# A nanobody against a DUF2132 protein: recognizing helix and loop together

The site considered here, on a DUF2132 domain-containing protein from Candidatus Nitrospira nitrificans, poses a problem of mixed chemistry. Nonpolar side chains lie beside acidic and basic ones, and helices give way to loops with exposed backbone. A binder, here a 121-residue nanobody, must cover the nonpolar surface while compensating the polar groups that it separates from water.

Target sequence: MNQPRSMTHPRDPLHGMTLETIITTLVARHGWAKLGARVPIRCFRHHPTIRSSLTFLRKTPWARKRVEQMFIAELP

Starting nanobody: EVQLVESGGGLVQAGGSLRLSCAASGRTFDLYAMGWFRQAPGKERTFVARISWSGRFTYYADSVKGRFTISRDNAKNTVYLQMNSLKPEDTAIYYCAAIDLDDNYRLSYYWGQGTQVTVSS

The predicted pose of the binder on its target:
């Protein structure tokens, strides 16, 4: 019911950010092999594509959270 | 649904060291990147350090690099901030935060209550 209320980060450059942009950025930065090692899901390891990964992540909240958190960890 | 409680603050002389702890309760601690922030009187809360959910990646504000070390123990649901070579300008309330994205993919934070660190000269 109650949600986090403080968004006090003064330099949030994430305007217009989407899940597709997040996964595209992580793949460009790390490649599929490293991404699959850090988030061990089949869609990153077996014939990975952006499209198949988005389909899986949209249906799989725990995996989506892992990918989102990897992205957060890499923010400057 | 995460609750955070900081501890380990206090009064310390310049040049000294202090270790802050942040105990998390909730079922999903290991899903979150965690951070330390600080707020001096009359100033905005500013970033100090961040650590990825796995602990593999850390980031520091320039003002604390080389002096502060963030770490985490996921088995104990705890994040630490080791503060060495403390200076009077490090005086602030230190806040632990769990870091997430909201439905619009903007940063969102779960904050602890804070712990006071006072560095005397």
């Amino acid at each position: 019911m109650n949600q986090p209320r403080s968004m006090t980060h003064p330099r949030d450059p994430l305007h217009g950010m989407t899940l597709e942009t997040i996964i595209t950025t992580l793949v460009a930065r790390h490649g599929w092999a490293k991404l699959g090692a850090r988030v061990p899901i089949r869609c990153f390891r077996h014939h990975p594509t952006i499209r198949s990964s988005l389909t899986f992540l949209r249906k799989t909240p725990w995996a989506r959270k892992r990918v989102e958190q990897m992205f957060i960890a890499e923010l400057p | 649904e995460v609750q955070l409680v900081e501890s380990g603050g206090g009064l310390v002389q310049a040049g000294g060291s202090l270790r802050l702890s942040c105990a998390a309760s909730g079922r999903t601690f290991d899903l979150y990147a965690m951070g330390w922030f600080r707020q001096a009187p009359g100033k905005e809360r500013t970033f100090v350090a961040r650590i990825s959910w796995s602990g593999r990646f850390t980031y520091y504000a320039d003002s604390v690099k080389g002096r502060f070390t963030i770490s985490r123990d996921n088995a104990k649901n705890t994040v630490y901030l080791q503060m060495n070579s403390l200076k009077p300008e490090d005086t602030a309330i230190y806040y632990c935060a769990a870091i997430d994205l909201d439905d619009n993919y903007r940063l969102s934070y779960y904050w602890g209550q804070g712990t006071q660190v006072t560095v005397s000269s």

All structures and effects on binding described here come from computational prediction, and none from laboratory measurement. Numbering runs sequentially along each chain and follows no antibody convention.

In the starting model, the nanobody's binding loops CDR1 and CDR2 meet the target's last helix, while CDR3 also reaches its N-terminal region. Each variant is made from and compared with the reference, the best design so far.

## 1. Positions 104, 106, 107 and 110

The CDR3 edits are asparagine 104 to leucine, arginine 106 to proline, leucine 107 to valine and tyrosine 110 to histidine. On the target, the original residues respectively graze Met17, hydrogen-bond to His15, lie against His9, Leu14 and Leu75, and rest on Pro4.

In this variant, predicted binding is far weaker than in the reference, and the edits are dropped. No reliable bound arrangement emerges. Proline may distort the loop, but its effect cannot be separated from the others.

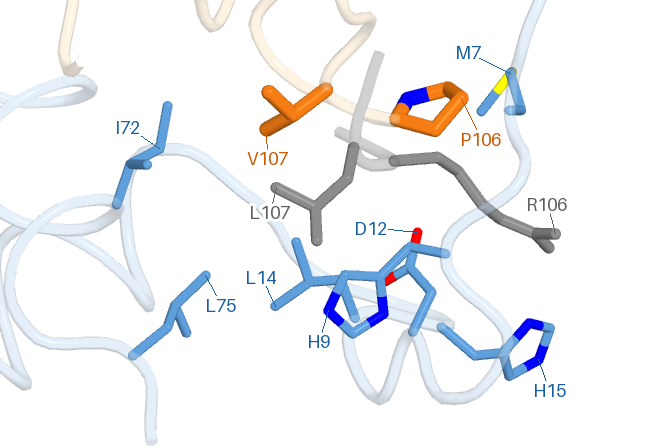
Leucine 107 to valine and arginine 106 to proline are laid onto the reference pose near target Leu14, His15 and Leu75, with old side chains gray, new ones orange and target residues blue. Only one of the repeated predictions is pictured each time, with dashes for its possible hydrogen bonds; the discussion ignores those that don't recur across predictions.

## 2. Position 57

The edit is phenylalanine 57 to isoleucine, in CDR2, where the ring lies against target Arg38.

The computed verdict is stabilizing for binding, and this variant becomes the reference. Ile57 touches target Ala73 instead, while binder Tyr110 loses contact with target Pro4. A compact aliphatic group may fit the helix end better than a ring does.

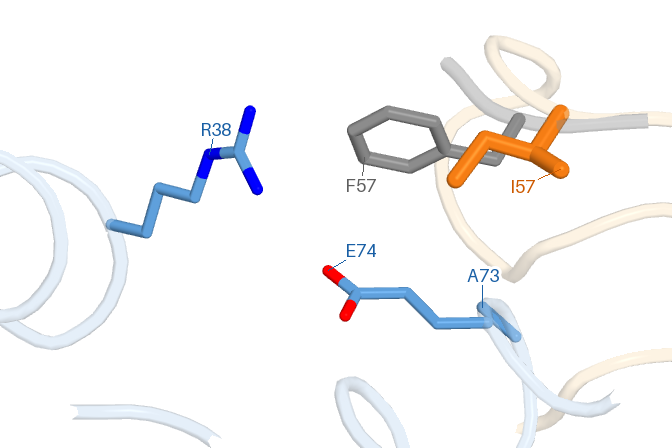
Phenylalanine 57 to isoleucine is shown with target Arg38, Ala73 and Glu74.

## 3. Position 59

The edit is tyrosine 59 to arginine. In the reference, this CDR2 tyrosine rests on the target's terminal Pro76.

Predicted binding improves, and the edit is carried forward. Arg59 hydrogen-bonds to the backbone of target Leu75, and binder Arg50 gains hydrogen bonds to the backbone of target Ile72 and Ala73. The C-terminal end of a helix exposes carbonyl oxygens, so a flexible, positive side chain plausibly suits this spot.

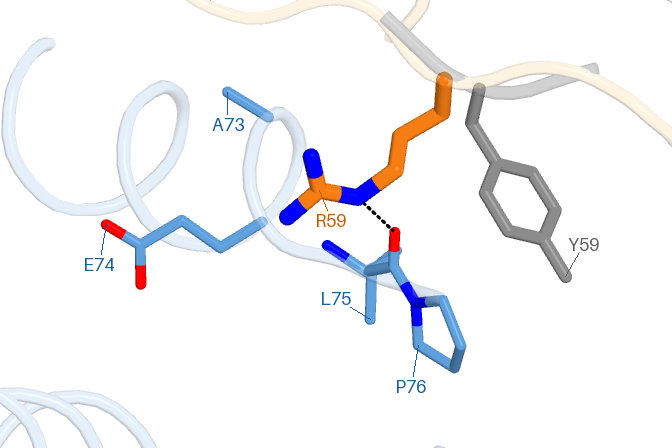
Tyrosine 59 to arginine appears beside target Ala73, Glu74, Leu75 and Pro76.

## 4. Position 103

The edit is aspartate 103 to proline, at a CDR3 position with no persistent target contact.

Modelled affinity shows little departure from the reference, so Asp103 stays. Proline makes no lasting contact either, which suggests that the acid contributes little and the loop tolerates a constraint here.

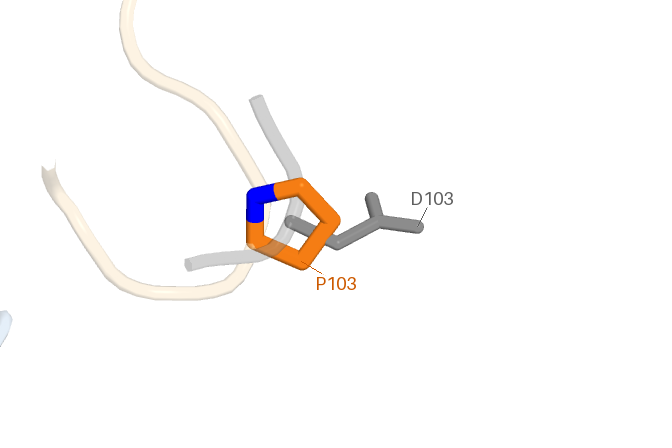
Aspartate 103 to proline is shown, with no target residue near enough to draw.

## 5. Position 105

The edit is tyrosine 105 to arginine. This CDR3 ring nestles against target Met17, Thr18, Leu19, Ile22 and Glu68, and the residue also hydrogen-bonds to Glu68.

The binder is expected to hold the target far less firmly, and Tyr105 is retained. The variant has no dependable placement. Although arginine could in principle pair with the glutamate, it probably cannot replace a broad ring on this largely nonpolar patch.

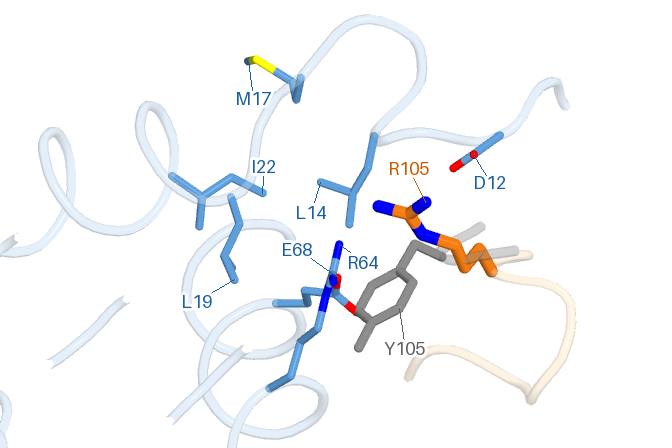
Tyrosine 105 to arginine is drawn with target Met17, Leu19, Ile22 and Glu68.

## 6. Positions 52, 100, 107 and 110

This variant combines serine 52 to alanine, aspartate 100 to methionine, leucine 107 to tryptophan and tyrosine 110 to phenylalanine. Ser52 grazes target Ala73, and Asp100 forms a salt bridge with target Lys65 near the like-charged Glu68. Leu107 covers target Leu14 and Leu75, while Tyr110, whose contact varies between models, meets target Pro4.

The predicted association is much weaker, with no trustworthy geometry, and the reference stands. Losing the salt bridge and crowding position 107 are both possible causes, neither isolated here.

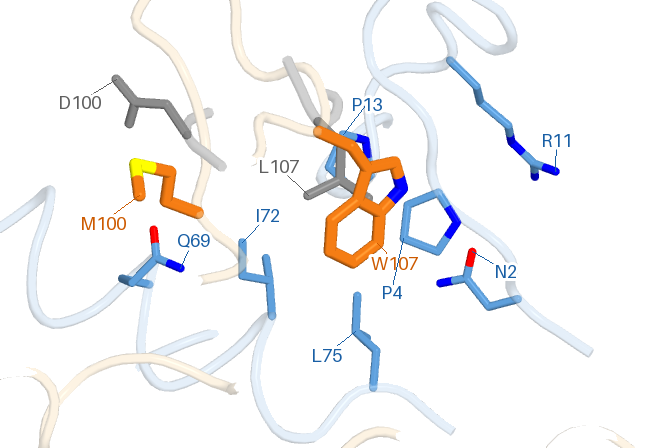
Leucine 107 to tryptophan and aspartate 100 to methionine appear with target Pro13, Gln69, Ile72 and Leu75.

## 7. Position 59

The edit is arginine 59 to lysine, replacing a hydrogen-bond donor to the backbone of target Leu75.

The change is computed to be roughly neutral for binding, and Arg59 remains. Lysine only brushes target Ala73 and Leu75. The earlier gain may therefore owe more to positive charge, or to removing tyrosine, than to that particular hydrogen bond.

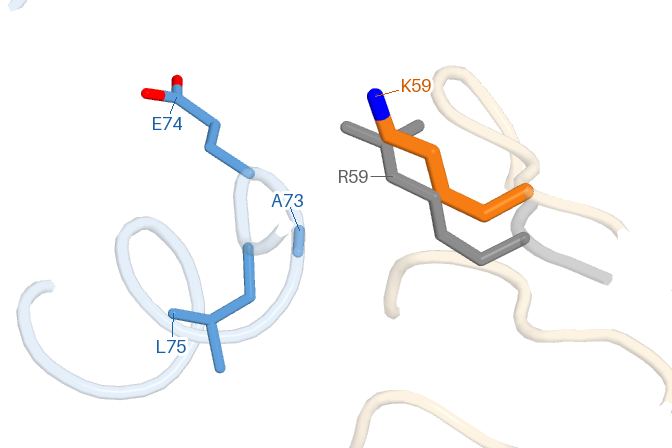
Arginine 59 to lysine is shown beside target Ala73, Glu74 and Leu75.

## 8. Position 32

The edit is tyrosine 32 to isoleucine, in CDR1, where the tyrosine lightly touches target Lys65 and Gln69.

Predicted binding deteriorates sharply, and the edit is discarded. No convincing complex forms in the model, a result that such slight contacts do not explain. The ring may help support the binder's own loops.

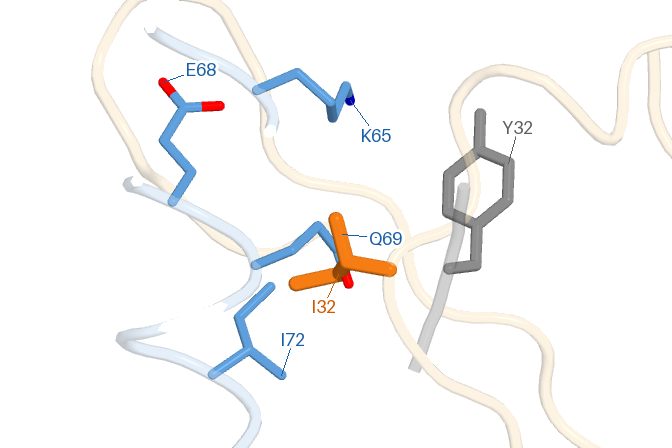
Tyrosine 32 to isoleucine is laid onto the reference pose near target Lys65 and Gln69.

## 9. Position 101

The edit is leucine 101 to valine. This CDR3 leucine sits against target Glu68 and Ile72, a helical turn apart.

Computed affinity declines steeply, so Leu101 stays. Valine keeps Ile72 but loses Glu68, and new contacts from binder Leu107 to target Ile72 and binder Ser108 to target Pro4 do not compensate. Valine seems too short to supply leucine's nonpolar cover across the turn.

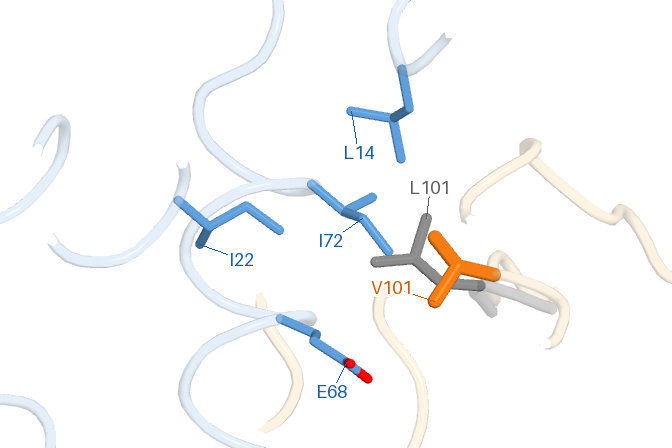
Leucine 101 to valine is drawn with target Leu14, Ile22, Glu68 and Ile72.

## 10. Position 50

The edit is arginine 50 to tryptophan. This CDR2 arginine hydrogen-bonds to the backbone of target Ile72, Ala73 and Leu75, and leans on Leu75.

The modelled binder holds the target much less firmly, and Arg50 is kept. The variant's position is uncertain. Tryptophan, rigid and uncharged, probably cannot reproduce the fan of donors that arginine offers to the carbonyls at the helix end.

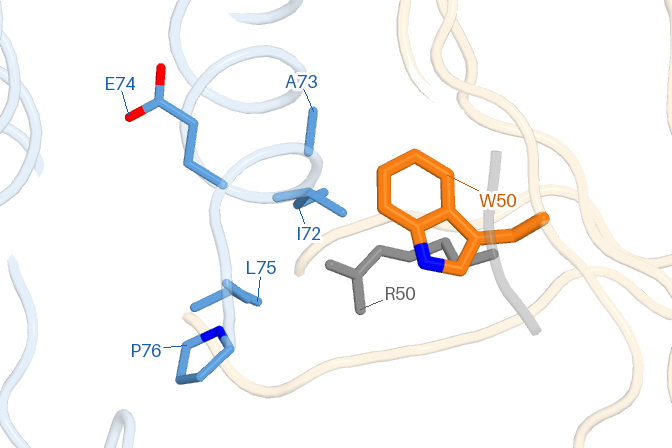
Arginine 50 to tryptophan appears with target residues Ile72 through Pro76.

## 11. Positions 33, 101, 105 and 107

The edits are alanine 33 to isoleucine, leucine 101 to isoleucine, tyrosine 105 to serine and leucine 107 to phenylalanine. The Ala33 backbone hydrogen-bonds to target Gln69, while the others cover a target surface that includes Leu14, Leu19, Ile22, Glu68 and Ile72.

Expected binding is far weaker than in the reference, which is unchanged. No well-defined complex is predicted. Removing the Tyr105 ring is a plausible contributor, in keeping with variant 5, but any of these edits could matter.

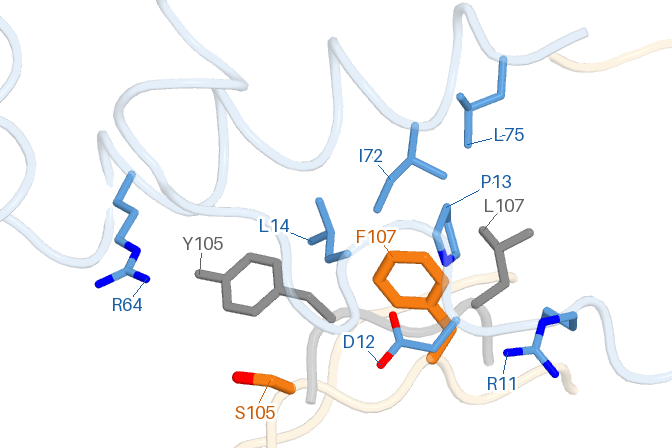
Leucine 107 to phenylalanine and tyrosine 105 to serine are shown with target Leu14, Arg64, Ile72 and Leu75.

## 12. Position 107

The edit is leucine 107 to tyrosine, at the CDR3 contact with target Leu14 and Leu75.

The predicted verdict is strongly destabilizing, and leucine stays. Tyrosine touches the same residues, but binder Arg50 loses its hydrogen bond to the backbone of target Ala73. The larger, more polar side chain may shift the neighbouring interface, though this small change in contacts hardly accounts for so large a loss.

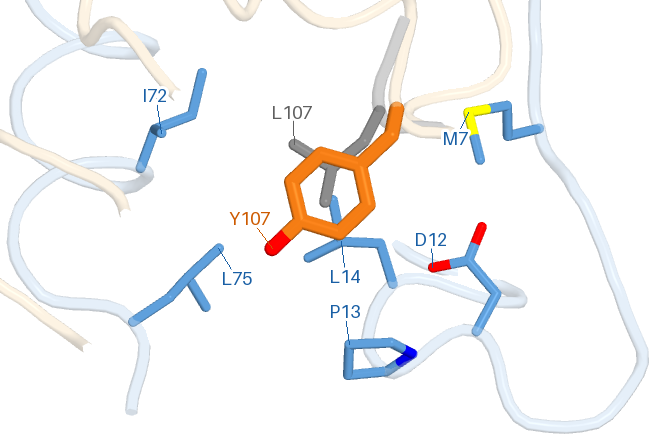
Leucine 107 to tyrosine is drawn near target Leu14, Ile72 and Leu75.

## 13. Positions 101, 105, 109 and 110

This variant joins leucine 101 to phenylalanine, tyrosine 105 to arginine, tyrosine 109 to phenylalanine and tyrosine 110 to arginine. Leu101 and Tyr105 cover target Glu68 and its nonpolar neighbours, Tyr109 pairs backbone to backbone with target Arg5, and Tyr110 meets target Pro4.

Modelled binding deteriorates greatly, leaving no credible placement, and nothing is carried forward. Arginine at 105 is damaging alone and may suffice here, so little can be inferred about its companions.

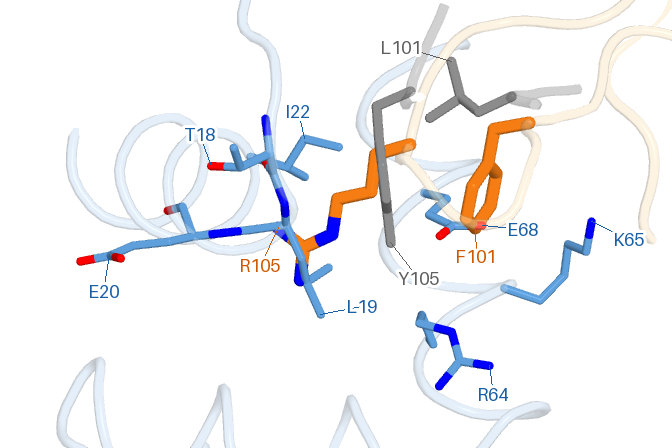
Tyrosine 105 to arginine and leucine 101 to phenylalanine are laid onto the reference pose near target Leu19, Ile22 and Glu68.

## 14. Positions 30, 57, 101 and 107

The edits are aspartate 30 to asparagine, isoleucine 57 to phenylalanine, leucine 101 to proline and leucine 107 to tyrosine. Asp30 skims target Arg66, and Ile57 touches target Ala73. Leu101 meets target Glu68 and Ile72, and Leu107 meets target Leu14 and Leu75.

Predicted affinity falls far below the reference, which is retained. The complex is too uncertain to interpret. The set undoes a favourable edit, repeats an unfavourable one and constrains CDR3 with proline, so several penalties may combine.

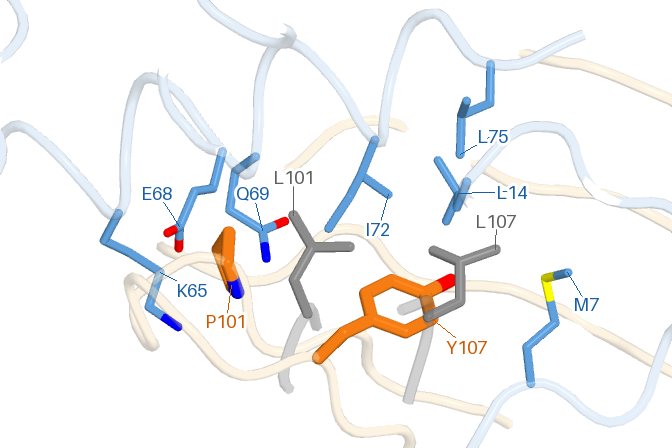
Leucine 107 to tyrosine and leucine 101 to proline are laid onto the reference pose near target Leu14, Glu68, Ile72 and Leu75.

## 15. Position 109

The edit is tyrosine 109 to asparagine, in CDR3, where the main chain hydrogen-bonds to that of target Arg5.

The binder is predicted to hold the target far less firmly, and Tyr109 remains. No reliable binding mode is found. Asparagine has the same backbone groups, so the hydrogen bond alone offers no explanation. The ring may help set the loop's shape.

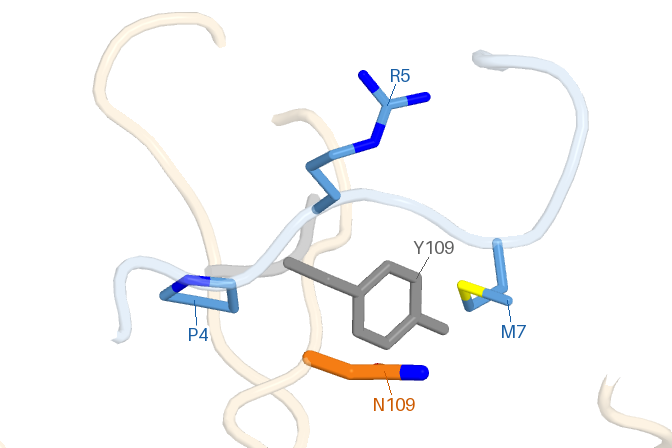
Tyrosine 109 to asparagine appears with target Pro4, Arg5 and Met7.

## 16. Positions 31, 53, 56 and 104

The edits are leucine 31 to threonine, tryptophan 53 to leucine, arginine 56 to aspartate and asparagine 104 to serine. Trp53 lies against target Arg66 and Gln69, which Leu31 only grazes. Arg56 sits near the like-charged target Arg38, and Asn104 brushes target Met17.

In this variant, predicted binding is stronger, and all four edits enter the reference. Thr31 skims target Lys65 and Gln69, Leu53 retains target Gln69, Asp56 has no persistent contact, and Ser104 still brushes target Met17. Binder Tyr32 now settles against target Lys65 and binder Arg50 against target Ile72 and Ala73, while binder Ile57 leaves Ala73. Relief of repulsion between the arginines is a reasonable explanation, as is a closer fit with smaller side chains, but no edit is tested alone.

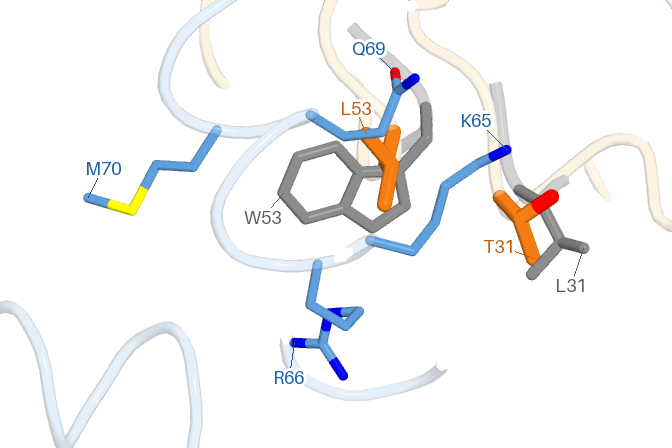
Tryptophan 53 to leucine and leucine 31 to threonine are shown with target Lys65, Arg66, Gln69 and Met70.

## 17. Position 101

The edit is leucine 101 to arginine, at the contact with target Glu68 and Ile72.

The change is computed to be strongly destabilizing and is not kept. Arg101 forms a salt bridge with Glu68, but loses Ile72 and approaches the positive target Arg64. Some contacts appear elsewhere, yet binder Tyr105 loses target Leu19 and binder Arg50 no longer packs against Ile72. The ion pair apparently cannot repay the repulsion and the disturbed nonpolar fit.

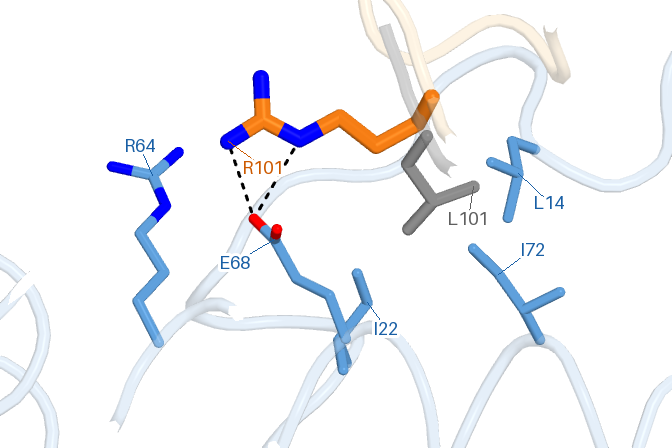
Leucine 101 to arginine is drawn with target Arg64, Glu68 and Ile72.

## 18. Position 101

The edit is leucine 101 to lysine, again replacing the side chain that spans target Glu68 and Ile72.

Predicted binding deteriorates severely, and Leu101 stays. Lysine keeps both contacts and adds a salt bridge to Glu68. Despite gains elsewhere, packing is lost between binder Tyr32 and target Lys65, and between binder Arg50 and target Ile72. Drawing a charge out of water probably costs more than the bridge returns. Together with valine and arginine, this suggests a need for both leucine's reach and its nonpolar character.

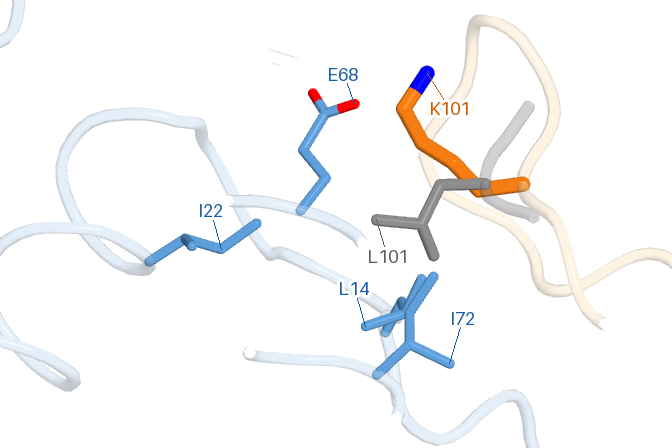
Leucine 101 to lysine appears with target Leu14, Ile22, Glu68 and Ile72.

## 19. Positions 100, 105, 106 and 108

The edits are aspartate 100 to asparagine, tyrosine 105 to arginine, arginine 106 to threonine and serine 108 to valine. Asp100 pairs with target Lys65, and Tyr105 covers target Met17, Leu19, Ile22 and Glu68. Arg106 rests on target Asp12, while Ser108 has no lasting contact.

Expected affinity shows a large decline, and the reference stands. The variant cannot be placed with confidence. Arginine at 105 may again be sufficient, with loss of the Asp100 charge a possible further cost.

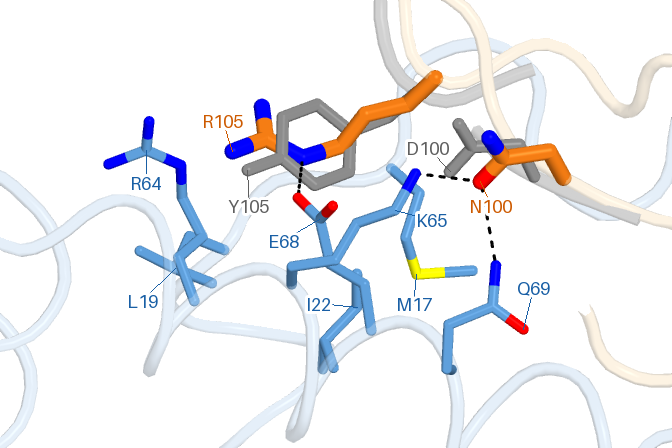
Tyrosine 105 to arginine and aspartate 100 to asparagine are shown with target Leu19, Ile22, Lys65 and Glu68.

## The resulting design and what the site favours

The best design is variant 16, which differs from the start by carrying Thr31, Leu53, Asp56, Ile57, Arg59 and Ser104. Its predicted binding is far better than that of the starting nanobody, although confidence in the modelled interface is only moderate.

Final nanobody: EVQLVESGGGLVQAGGSLRLSCAASGRTFDTYAMGWFRQAPGKERTFVARISLSGDITRYADSVKGRFTISRDNAKNTVYLQMNSLKPEDTAIYYCAAIDLDDSYRLSYYWGQGTQVTVSS

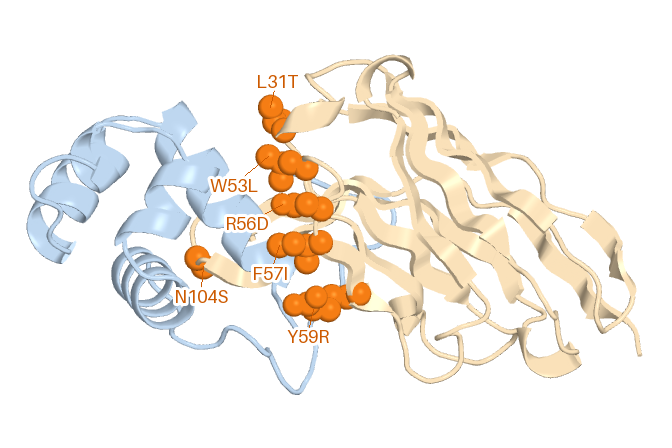
The final complex shows the target in pale blue and the binder in pale orange, with side chains that differ from the start as orange spheres.

The predictions favour a closely fitted nonpolar centre in CDR3. Binder Leu101 spans target Glu68 and Ile72, and binder Leu107 covers target Leu14 and Leu75. Binder Tyr105 lays its ring on target Met17, Leu19 and Ile22 while hydrogen-bonding to Glu68. Polar contacts surround this centre, notably from binder Arg50 to the backbone at the end of the target's last helix. The backbones of binder Ala33 and Ile99 engage target Gln69, and binder Asp100 pairs with target Lys65, though these contacts are not tested separately.

The predicted gains come at the rim. They favour a compact aliphatic residue at binder position 57, which ends up against target Glu74, and arginine or lysine at 59, although Arg59 has no firm contact in the final model. Smaller residues at 31, 53 and 104 and an acid at 56 are supported only as a group.

The predictions argue against shortening or charging binder Leu101, enlarging Leu107 to tyrosine, and exchanging Tyr105 for arginine or Arg50 for tryptophan. They also favour keeping Tyr32 and Tyr109, which seem to matter more than their contacts suggest. At the centre of this site, a new salt bridge is predicted to be a poor trade for a well-fitted nonpolar side chain.